Antibody mutations at an aromatic patch on a hemerythrin-like protein

A phenylalanine, surrounded by tyrosines and a second phenylalanine, marked the helical site on the hemerythrin-like metal-binding protein of Sulfurimonas gotlandica against which this antibody Fv was designed. All structures and outcomes described here were computed, and none was measured.

Target sequence: MDDTHSEFLELLAKIKVCEDADFLPLFKKIIEHTRGHFSLEEGIMEKYNFNEAQVHIDEHKRLLGEMEYFYTNALKLPVFGESYIKYYAYDKFKDHIVTLDTQLATYLKDNNISI

Starting Fv: VH: QVQLVQSGAEVKKPGSSVKVSCKASGGTIRKSVISWVRQAPGQGLEWMGWIFLLLRLANYAQKFQGRVIITADESSNTAYMELNSLKSEDTAVYYCAKTRSEDDGDLLEAMLNPFPIWGQGTMVTVSS VL: DIVLTQTPLSLPVSLGDQASISCRSSQSVVHSNGNTYVHWYLQKPGQSPKLLIYKVSNRYSGVPDRFSGSGSGTDFTLKISRVEAEDLGVYFCSQVDQGLDITFGAGTKLELK

Predicted starting complex, target first:
Amino acid sequence: MDDTHSEFLELLAKIKVCEDADFLPLFKKIIEHTRGHFSLEEGIMEKYNFNEAQVHIDEHKRLLGEMEYFYTNALKLPVFGESYIKYYAYDKFKDHIVTLDTQLATYLKDNNISI
Amino acid sequence: QVQLVQSGAEVKKPGSSVKVSCKASGGTIRKSVISWVRQAPGQGLEWMGWIFLLLRLANYAQKFQGRVIITADESSNTAYMELNSLKSEDTAVYYCAKTRSEDDGDLLEAMLNPFPIWGQGTMVTVSS
Amino acid sequence: DIVLTQTPLSLPVSLGDQASISCRSSQSVVHSNGNTYVHWYLQKPGQSPKLLIYKVSNRYSGVPDRFSGSGSGTDFTLKISRVEAEDLGVYFCSQVDQGLDITFGAGTKLELK
Repeated sequence: MDDTHSEFLELLAKIKVCEDADFLPLFKKIIEHTRGHFSLEEGIMEKYNFNEAQVHIDEHKRLLGEMEYFYTNALKLPVFGESYIKYYAYDKFKDHIVTLDTQLATYLKDNNISI
Repeated sequence: QVQLVQSGAEVKKPGSSVKVSCKASGGTIRKSVISWVRQAPGQGLEWMGWIFLLLRLANYAQKFQGRVIITADESSNTAYMELNSLKSEDTAVYYCAKTRSEDDGDLLEAMLNPFPIWGQGTMVTVSS
Repeated sequence: DIVLTQTPLSLPVSLGDQASISCRSSQSVVHSNGNTYVHWYLQKPGQSPKLLIYKVSNRYSGVPDRFSGSGSGTDFTLKISRVEAEDLGVYFCSQVDQGLDITFGAGTKLELK
């Protein structure tokens, strides 16, 4: 989980400074990486009956829907995607990762589960 | 209580520009949308554009694209609307309106919220 | 561009009457998240607009319960169960589309017979 989170944050950092021609391909790549990463996290939460799983699954849907919304608008007006990535997405995803990692780690410890 | 106070009325000649200010008090403009809406005498409301300072993003109605510039200054808590190449048809009351500030994580709801907070309006008269 | 068509443009009433105002959009205003961002404002003479109803049917804080909103897809309605003198003025519907553009209806003037 930590390696895929670092990889995701590195992609977000890269897209913030990329050439204009690379922006939409990188944004699409970030969405697909996020979808794959959230699917893995949801599998772990389900396997171990994580008590906050539904709250996080709902947040995953909301974050993906948000990314897809800004990607779609960036196809017509690139500044929508650029502004979303540059001024919002990095910090939002970082906050989500910290919250999930803390809650899941606490849950696993409280239930004597090692992974 | 959040309030929006706009700059005073202006009389302008055709072809000139006007810049209307909208100062917020009782709350920050950073996490809210500031919209500019005008109303010609006896007419309805016409949206011109908005700014969302959190994203440093402005969006304009197609009719005004290229003539309107909307900006904001967080340090003075003030939004601005500049309308260029004025015509007599631009004679109107110009309103700023603001969404509530959002502290939770739902960015799209923050941008889709209605406008409960309106400035008093600024009359701009364009005449020869 | 999405066009909002309000009917009627003028609605003469007596105090205590029930009133109904229609707002129709030129295309669906349901967002991909399933929500609809149709709002209603009242503008009294010489005043700025005031928010009444947001997201189709939610009354804003301090709005009396005689105001209700309903609708879906392209058809939206504002109802006033018993009109009071303070309700007179011009009612505007608005929408926020997928590209975050905003449009207003032309307004409905609620006035005494």

That phenylalanine was the target's Phe70. Antibody residues are marked heavy-chain or light-chain and numbered sequentially along each chain; all others belong to the target. Each design was compared with its parent, the best design up to that point.

1. Applied to the parent, heavy-chain L107G strongly disfavored predicted binding. The leucine, in CDR-H3, had packed against Glu66, Phe70, Tyr84 and Tyr88, and without it no reliable complex emerged. Glycine presumably left that largely aromatic surface uncovered and may also have loosened the loop.

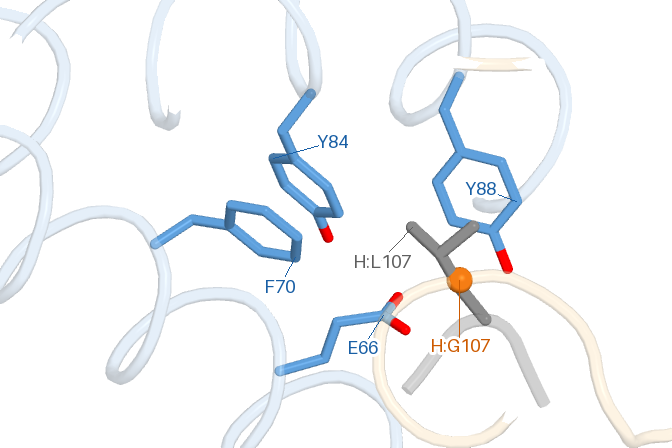
Heavy-chain L107G with target Glu66, Phe70, Tyr84 and Tyr88, showing the old side chain in gray, the new in orange and the target in blue. The close-ups each come from a single predicted structure, whose polar contacts are dashed; some don't hold up in repeat predictions, and the text doesn't count them.

2. For predicted binding, heavy-chain L54H/D106E/L108G was very harmful. Leu54 in CDR-H2 had grazed Tyr87 and Tyr88, while in CDR-H3 Asp106 had rested on Arg62 and Leu108 on Glu66, Tyr69 and Phe70. The variant could not be placed with confidence. Losing the Leu108 side chain was the likeliest cause, though it was not tested alone.

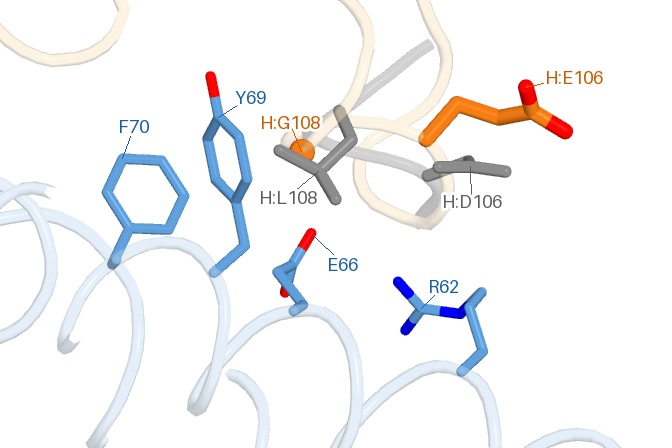
Heavy-chain L108G and D106E with target Arg62, Glu66, Tyr69 and Phe70.

3. With heavy-chain L55Y/G105Y and light-chain L100N, the modelled grip was far looser than before. Heavy-chain Leu55 had lain against Phe70, Ser83 and Tyr88, and backbone hydrogen bonds had linked it to Ser83 and heavy-chain Gly105 to Arg62. Light-chain Leu100, in CDR-L3, had covered Tyr69 and Phe80. Added bulk or lost hydrophobic contact could have been responsible, but no dependable pose remained to inspect.

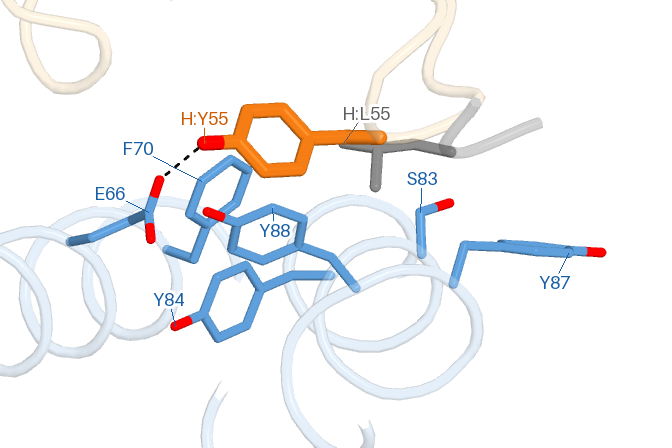
Heavy-chain L55Y with target Glu66, Phe70, Ser83, Tyr84, Tyr87 and Tyr88.

4. What heavy-chain L107M did to predicted binding was weaken it. Methionine reached the same partners as leucine, but heavy-chain Leu55 came off Tyr88 and heavy-chain Leu108 off Phe70. The branched leucine apparently supported the surrounding packing better than a flexible, unbranched chain.

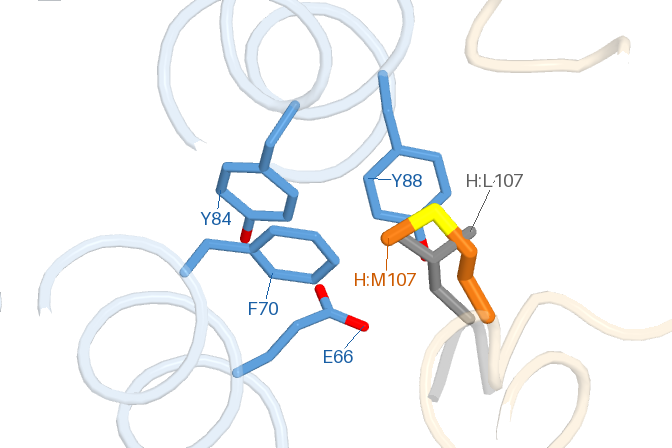
Heavy-chain L107M with target Glu66, Phe70, Tyr84 and Tyr88.

5. Heavy-chain L55V/N59Q with light-chain L100W heavily disfavored binding in the model, which found no convincing pose. Valine shortened the side chain facing Phe70, while glutamine and tryptophan enlarged residues that had both touched Phe80. A gap in one place and crowding in the other were plausible, but could not be separated.

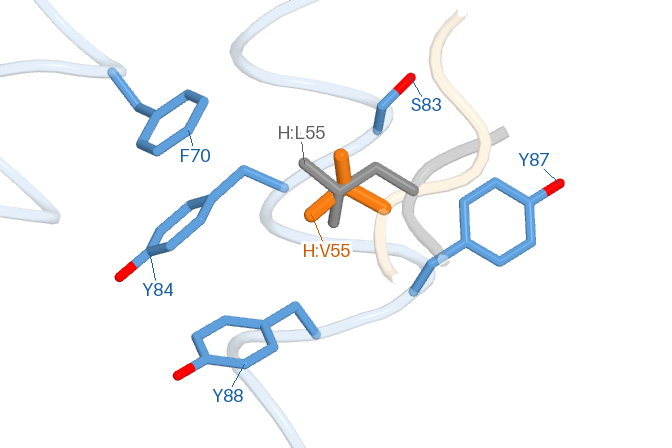
Heavy-chain L55V with target Phe70, Ser83, Tyr84, Tyr87 and Tyr88.

6. For binding to the target, heavy-chain L57Y was predicted to be harmful. This CDR-H2 leucine had spanned Val79, Phe80 and Ser83, whereas tyrosine kept only Phe80. Heavy-chain Asn59 also left Phe80, and light-chain Gln98 lost its backbone hydrogen bond to Asn73. Heavy-chain Leu107 gained a backbone hydrogen bond to Glu66 and heavy-chain Met111 reached Phe80, but these apparently did not offset the ring's poorer fit.

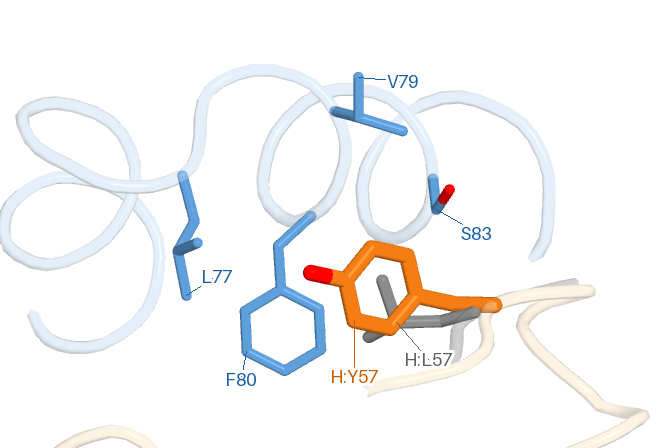
Heavy-chain L57Y with target Leu77, Val79, Phe80 and Ser83.

7. The variant carrying heavy-chain L54F/L57R and light-chain G99A had a much looser computed grip, with no trustworthy placement. Heavy-chain Leu54 and light-chain Gly99 had only brushed the target. Suspicion therefore fell on the arginine, which put a charge where leucine had met the nonpolar Val79 and Phe80, although the other mutations may have contributed.

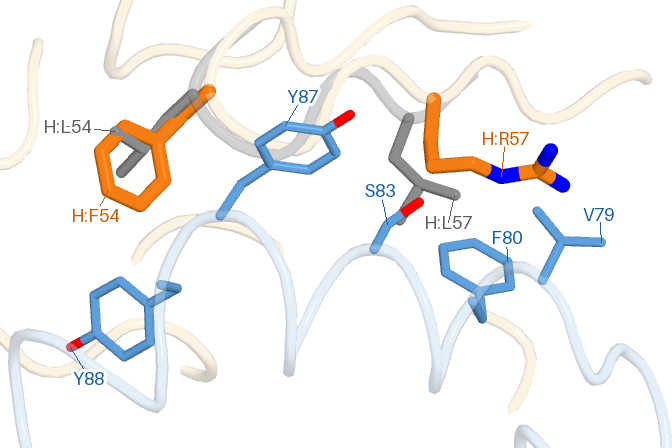
Heavy-chain L57R and L54F with target Val79, Phe80, Ser83, Tyr87 and Tyr88.

8. Heavy-chain A58E/D104G/N113G strengthened predicted binding, and this design became the parent. None of these positions held a steady target contact before or after. Elsewhere, heavy-chain Glu102 now packed against and hydrogen-bonded to Tyr88, and heavy-chain Leu112 reached Tyr69, while light-chain Gln98 lost its backbone hydrogen bond to Tyr69. The new glycines may have let CDR-H3 settle differently, but no single mutation could be credited.

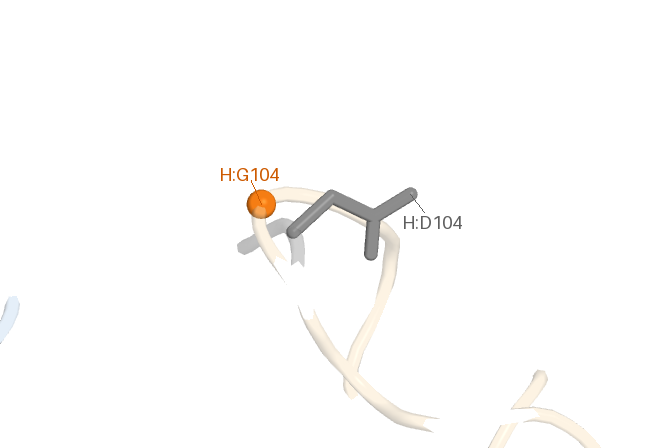
Heavy-chain D104G, with no target residue close enough to be drawn.

9. Applied to the new parent, heavy-chain E102D/G105L with light-chain N33R strongly disfavored predicted binding. The shorter aspartate no longer reached Tyr88. Light-chain Arg33, in CDR-L1, traded packing on Tyr69 for a salt bridge to Glu68, and light-chain His31 and Ser32 let go of Tyr69 and Thr72, respectively. Heavy-chain Leu105 made a backbone hydrogen bond to Arg62, but the new polar links seemed poor compensation for the lost tyrosine contacts.

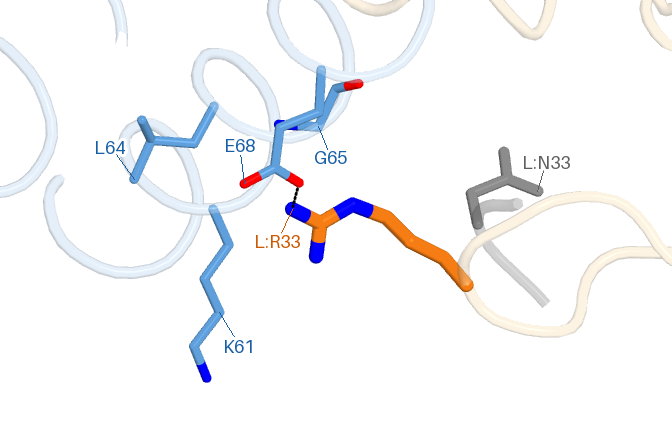
Light-chain N33R, with the old binder laid onto the new pose, and target Lys61, Leu64, Gly65 and Glu68.

10. Heavy-chain F52L/L55I/L108F was very harmful to modelled binding and left the pose uncertain. Phe52 in CDR-H2 had made no lasting target contact, but Leu55 and Leu108 had both pressed on Phe70. All the replacements were hydrophobic, which suggested that shape mattered, either against the target or within the antibody's loops.

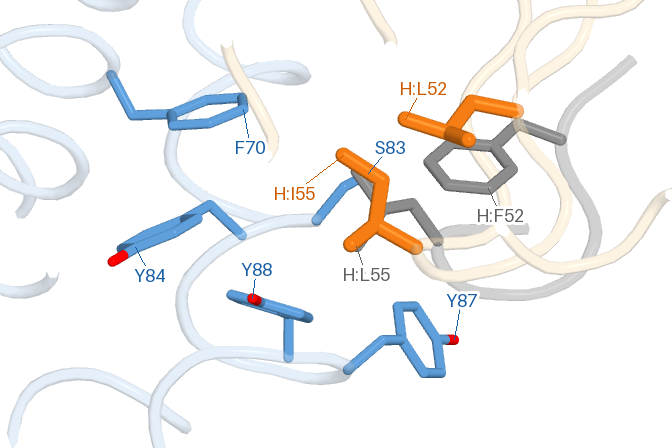
Heavy-chain L55I and F52L with target Phe70, Ser83, Tyr84, Tyr87 and Tyr88.

11. With heavy-chain G105Y/L108V and light-chain L100E, the predicted grip was looser than the parent's. The glutamate kept Phe80 and added hydrogen bonds to Tyr69 and Asn73, while the new tyrosine merely skimmed Arg62. The shorter valine held Glu66 and Tyr69 but missed Phe70, and heavy-chain Leu55 and Glu102 both lost Tyr88. Lost aromatic contacts probably outweighed the added hydrogen bonds.

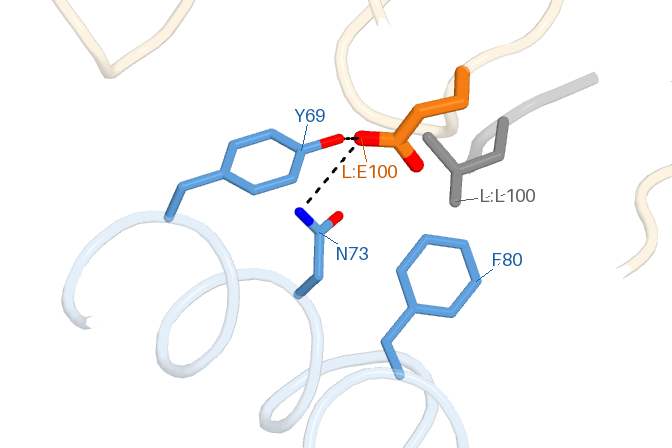
Light-chain L100E with target Tyr69, Asn73 and Phe80.

12. What light-chain L100A did to computed binding was strengthen it, and the mutation was carried forward. Alanine still touched Phe80, which heavy-chain Met111 now also reached, and light-chain Gln98 regained its backbone hydrogen bond to Tyr69. Light-chain His31 and Asn33 gave up their hold on Tyr69. The smaller side chain may have let its neighbors close in around Phe80.

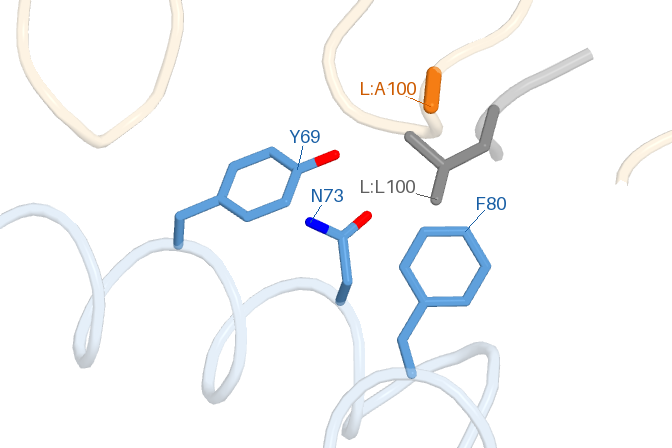
Light-chain L100A with target Tyr69, Asn73 and Phe80.

13. Applied to this parent, heavy-chain G104D was about neutral for predicted binding and was not kept. Restoring the original aspartate removed a backbone hydrogen bond the glycine had by then formed with Lys92, while heavy-chain Met111 picked up Tyr69. The glycine thus seemed dispensable here, hinting that the gain in design 8 owed more to its companion mutations.

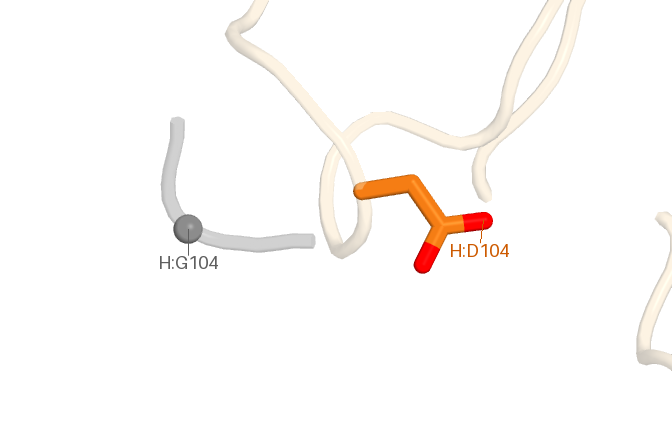
Heavy-chain G104D, with the old binder laid onto the new pose and no target residue near enough to be drawn.

14. For expected binding, heavy-chain R56N/L107Y with light-chain H31F was very harmful, and no credible complex resulted. Heavy-chain Arg56 had lain against Tyr87, and light-chain His31 had only grazed Tyr69. Tyrosine may have been too large for the space heavy-chain Leu107 filled, though losing the arginine could also have mattered.

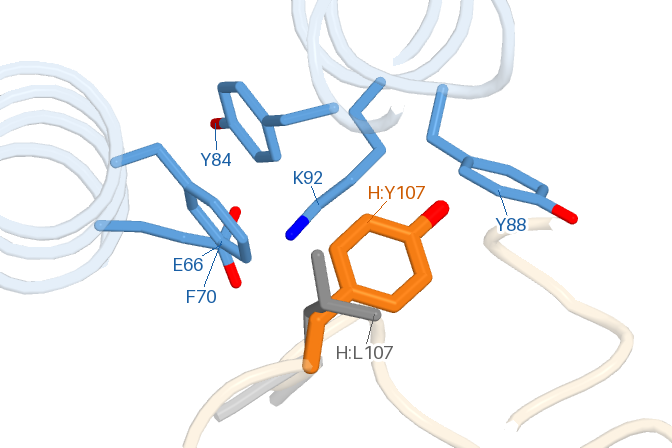
Heavy-chain L107Y with target Glu66, Phe70, Tyr84, Tyr88 and Lys92.

15. The heavy-chain L107F variant's predicted grip was far looser than before. Phenylalanine kept Glu66, Phe70 and Tyr88 but lost Tyr84, while heavy-chain Met111 gained Tyr69 and light-chain Gln98 gained Thr72. The contacts hardly explained so large a drop, but together with the glycine and methionine results it suggested a pocket suited to leucine's size and shape.

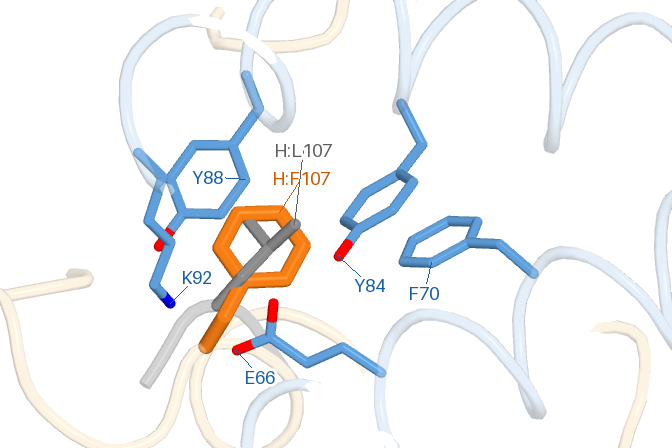
Heavy-chain L107F with target Glu66, Phe70, Tyr84, Tyr88 and Lys92.

The best design overall was design 12, combining heavy-chain A58E/D104G/N113G with light-chain L100A. Its predicted binding was far better than that of the starting Fv, and its interface was modelled with confidence.

Final Fv: VH: QVQLVQSGAEVKKPGSSVKVSCKASGGTIRKSVISWVRQAPGQGLEWMGWIFLLLRLENYAQKFQGRVIITADESSNTAYMELNSLKSEDTAVYYCAKTRSEDGGDLLEAMLGPFPIWGQGTMVTVSS VL: DIVLTQTPLSLPVSLGDQASISCRSSQSVVHSNGNTYVHWYLQKPGQSPKLLIYKVSNRYSGVPDRFSGSGSGTDFTLKISRVEAEDLGVYFCSQVDQGADITFGAGTKLELK

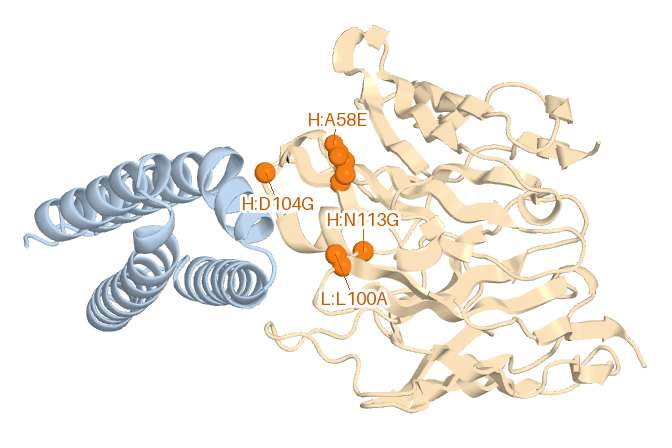
The final complex, with the target pale blue, the binder pale orange and side chains that differ from the start as orange spheres.

The predictions favored a binder that covered this target's aromatic patch with closely fitting aliphatic side chains. Heavy-chain Leu55, Leu107, Leu108 and Met111 converged on Phe70, and heavy-chain Leu57 covered Val79 and Phe80. The preference for leucine was clearest at heavy-chain 107 and 57, which were mutated alone; at 55 and 108 it rested on combined mutations. Light-chain 100 did better with a small alanine beside Phe80.

Polar contacts completed the modelled interface: heavy-chain Glu102 reached Tyr88, heavy-chain Asp106 formed a salt bridge with Arg62 despite the nearby like charge of Glu66, and light-chain Gln98 made backbone hydrogen bonds to Tyr69 and Asn73. Changes outside the direct contacts were also worth exploring. The predictions argued against replacing the central heavy-chain leucines with aromatic rings or smaller residues, and against buying a new hydrogen bond or salt bridge at the cost of contact with Phe70 or Tyr88.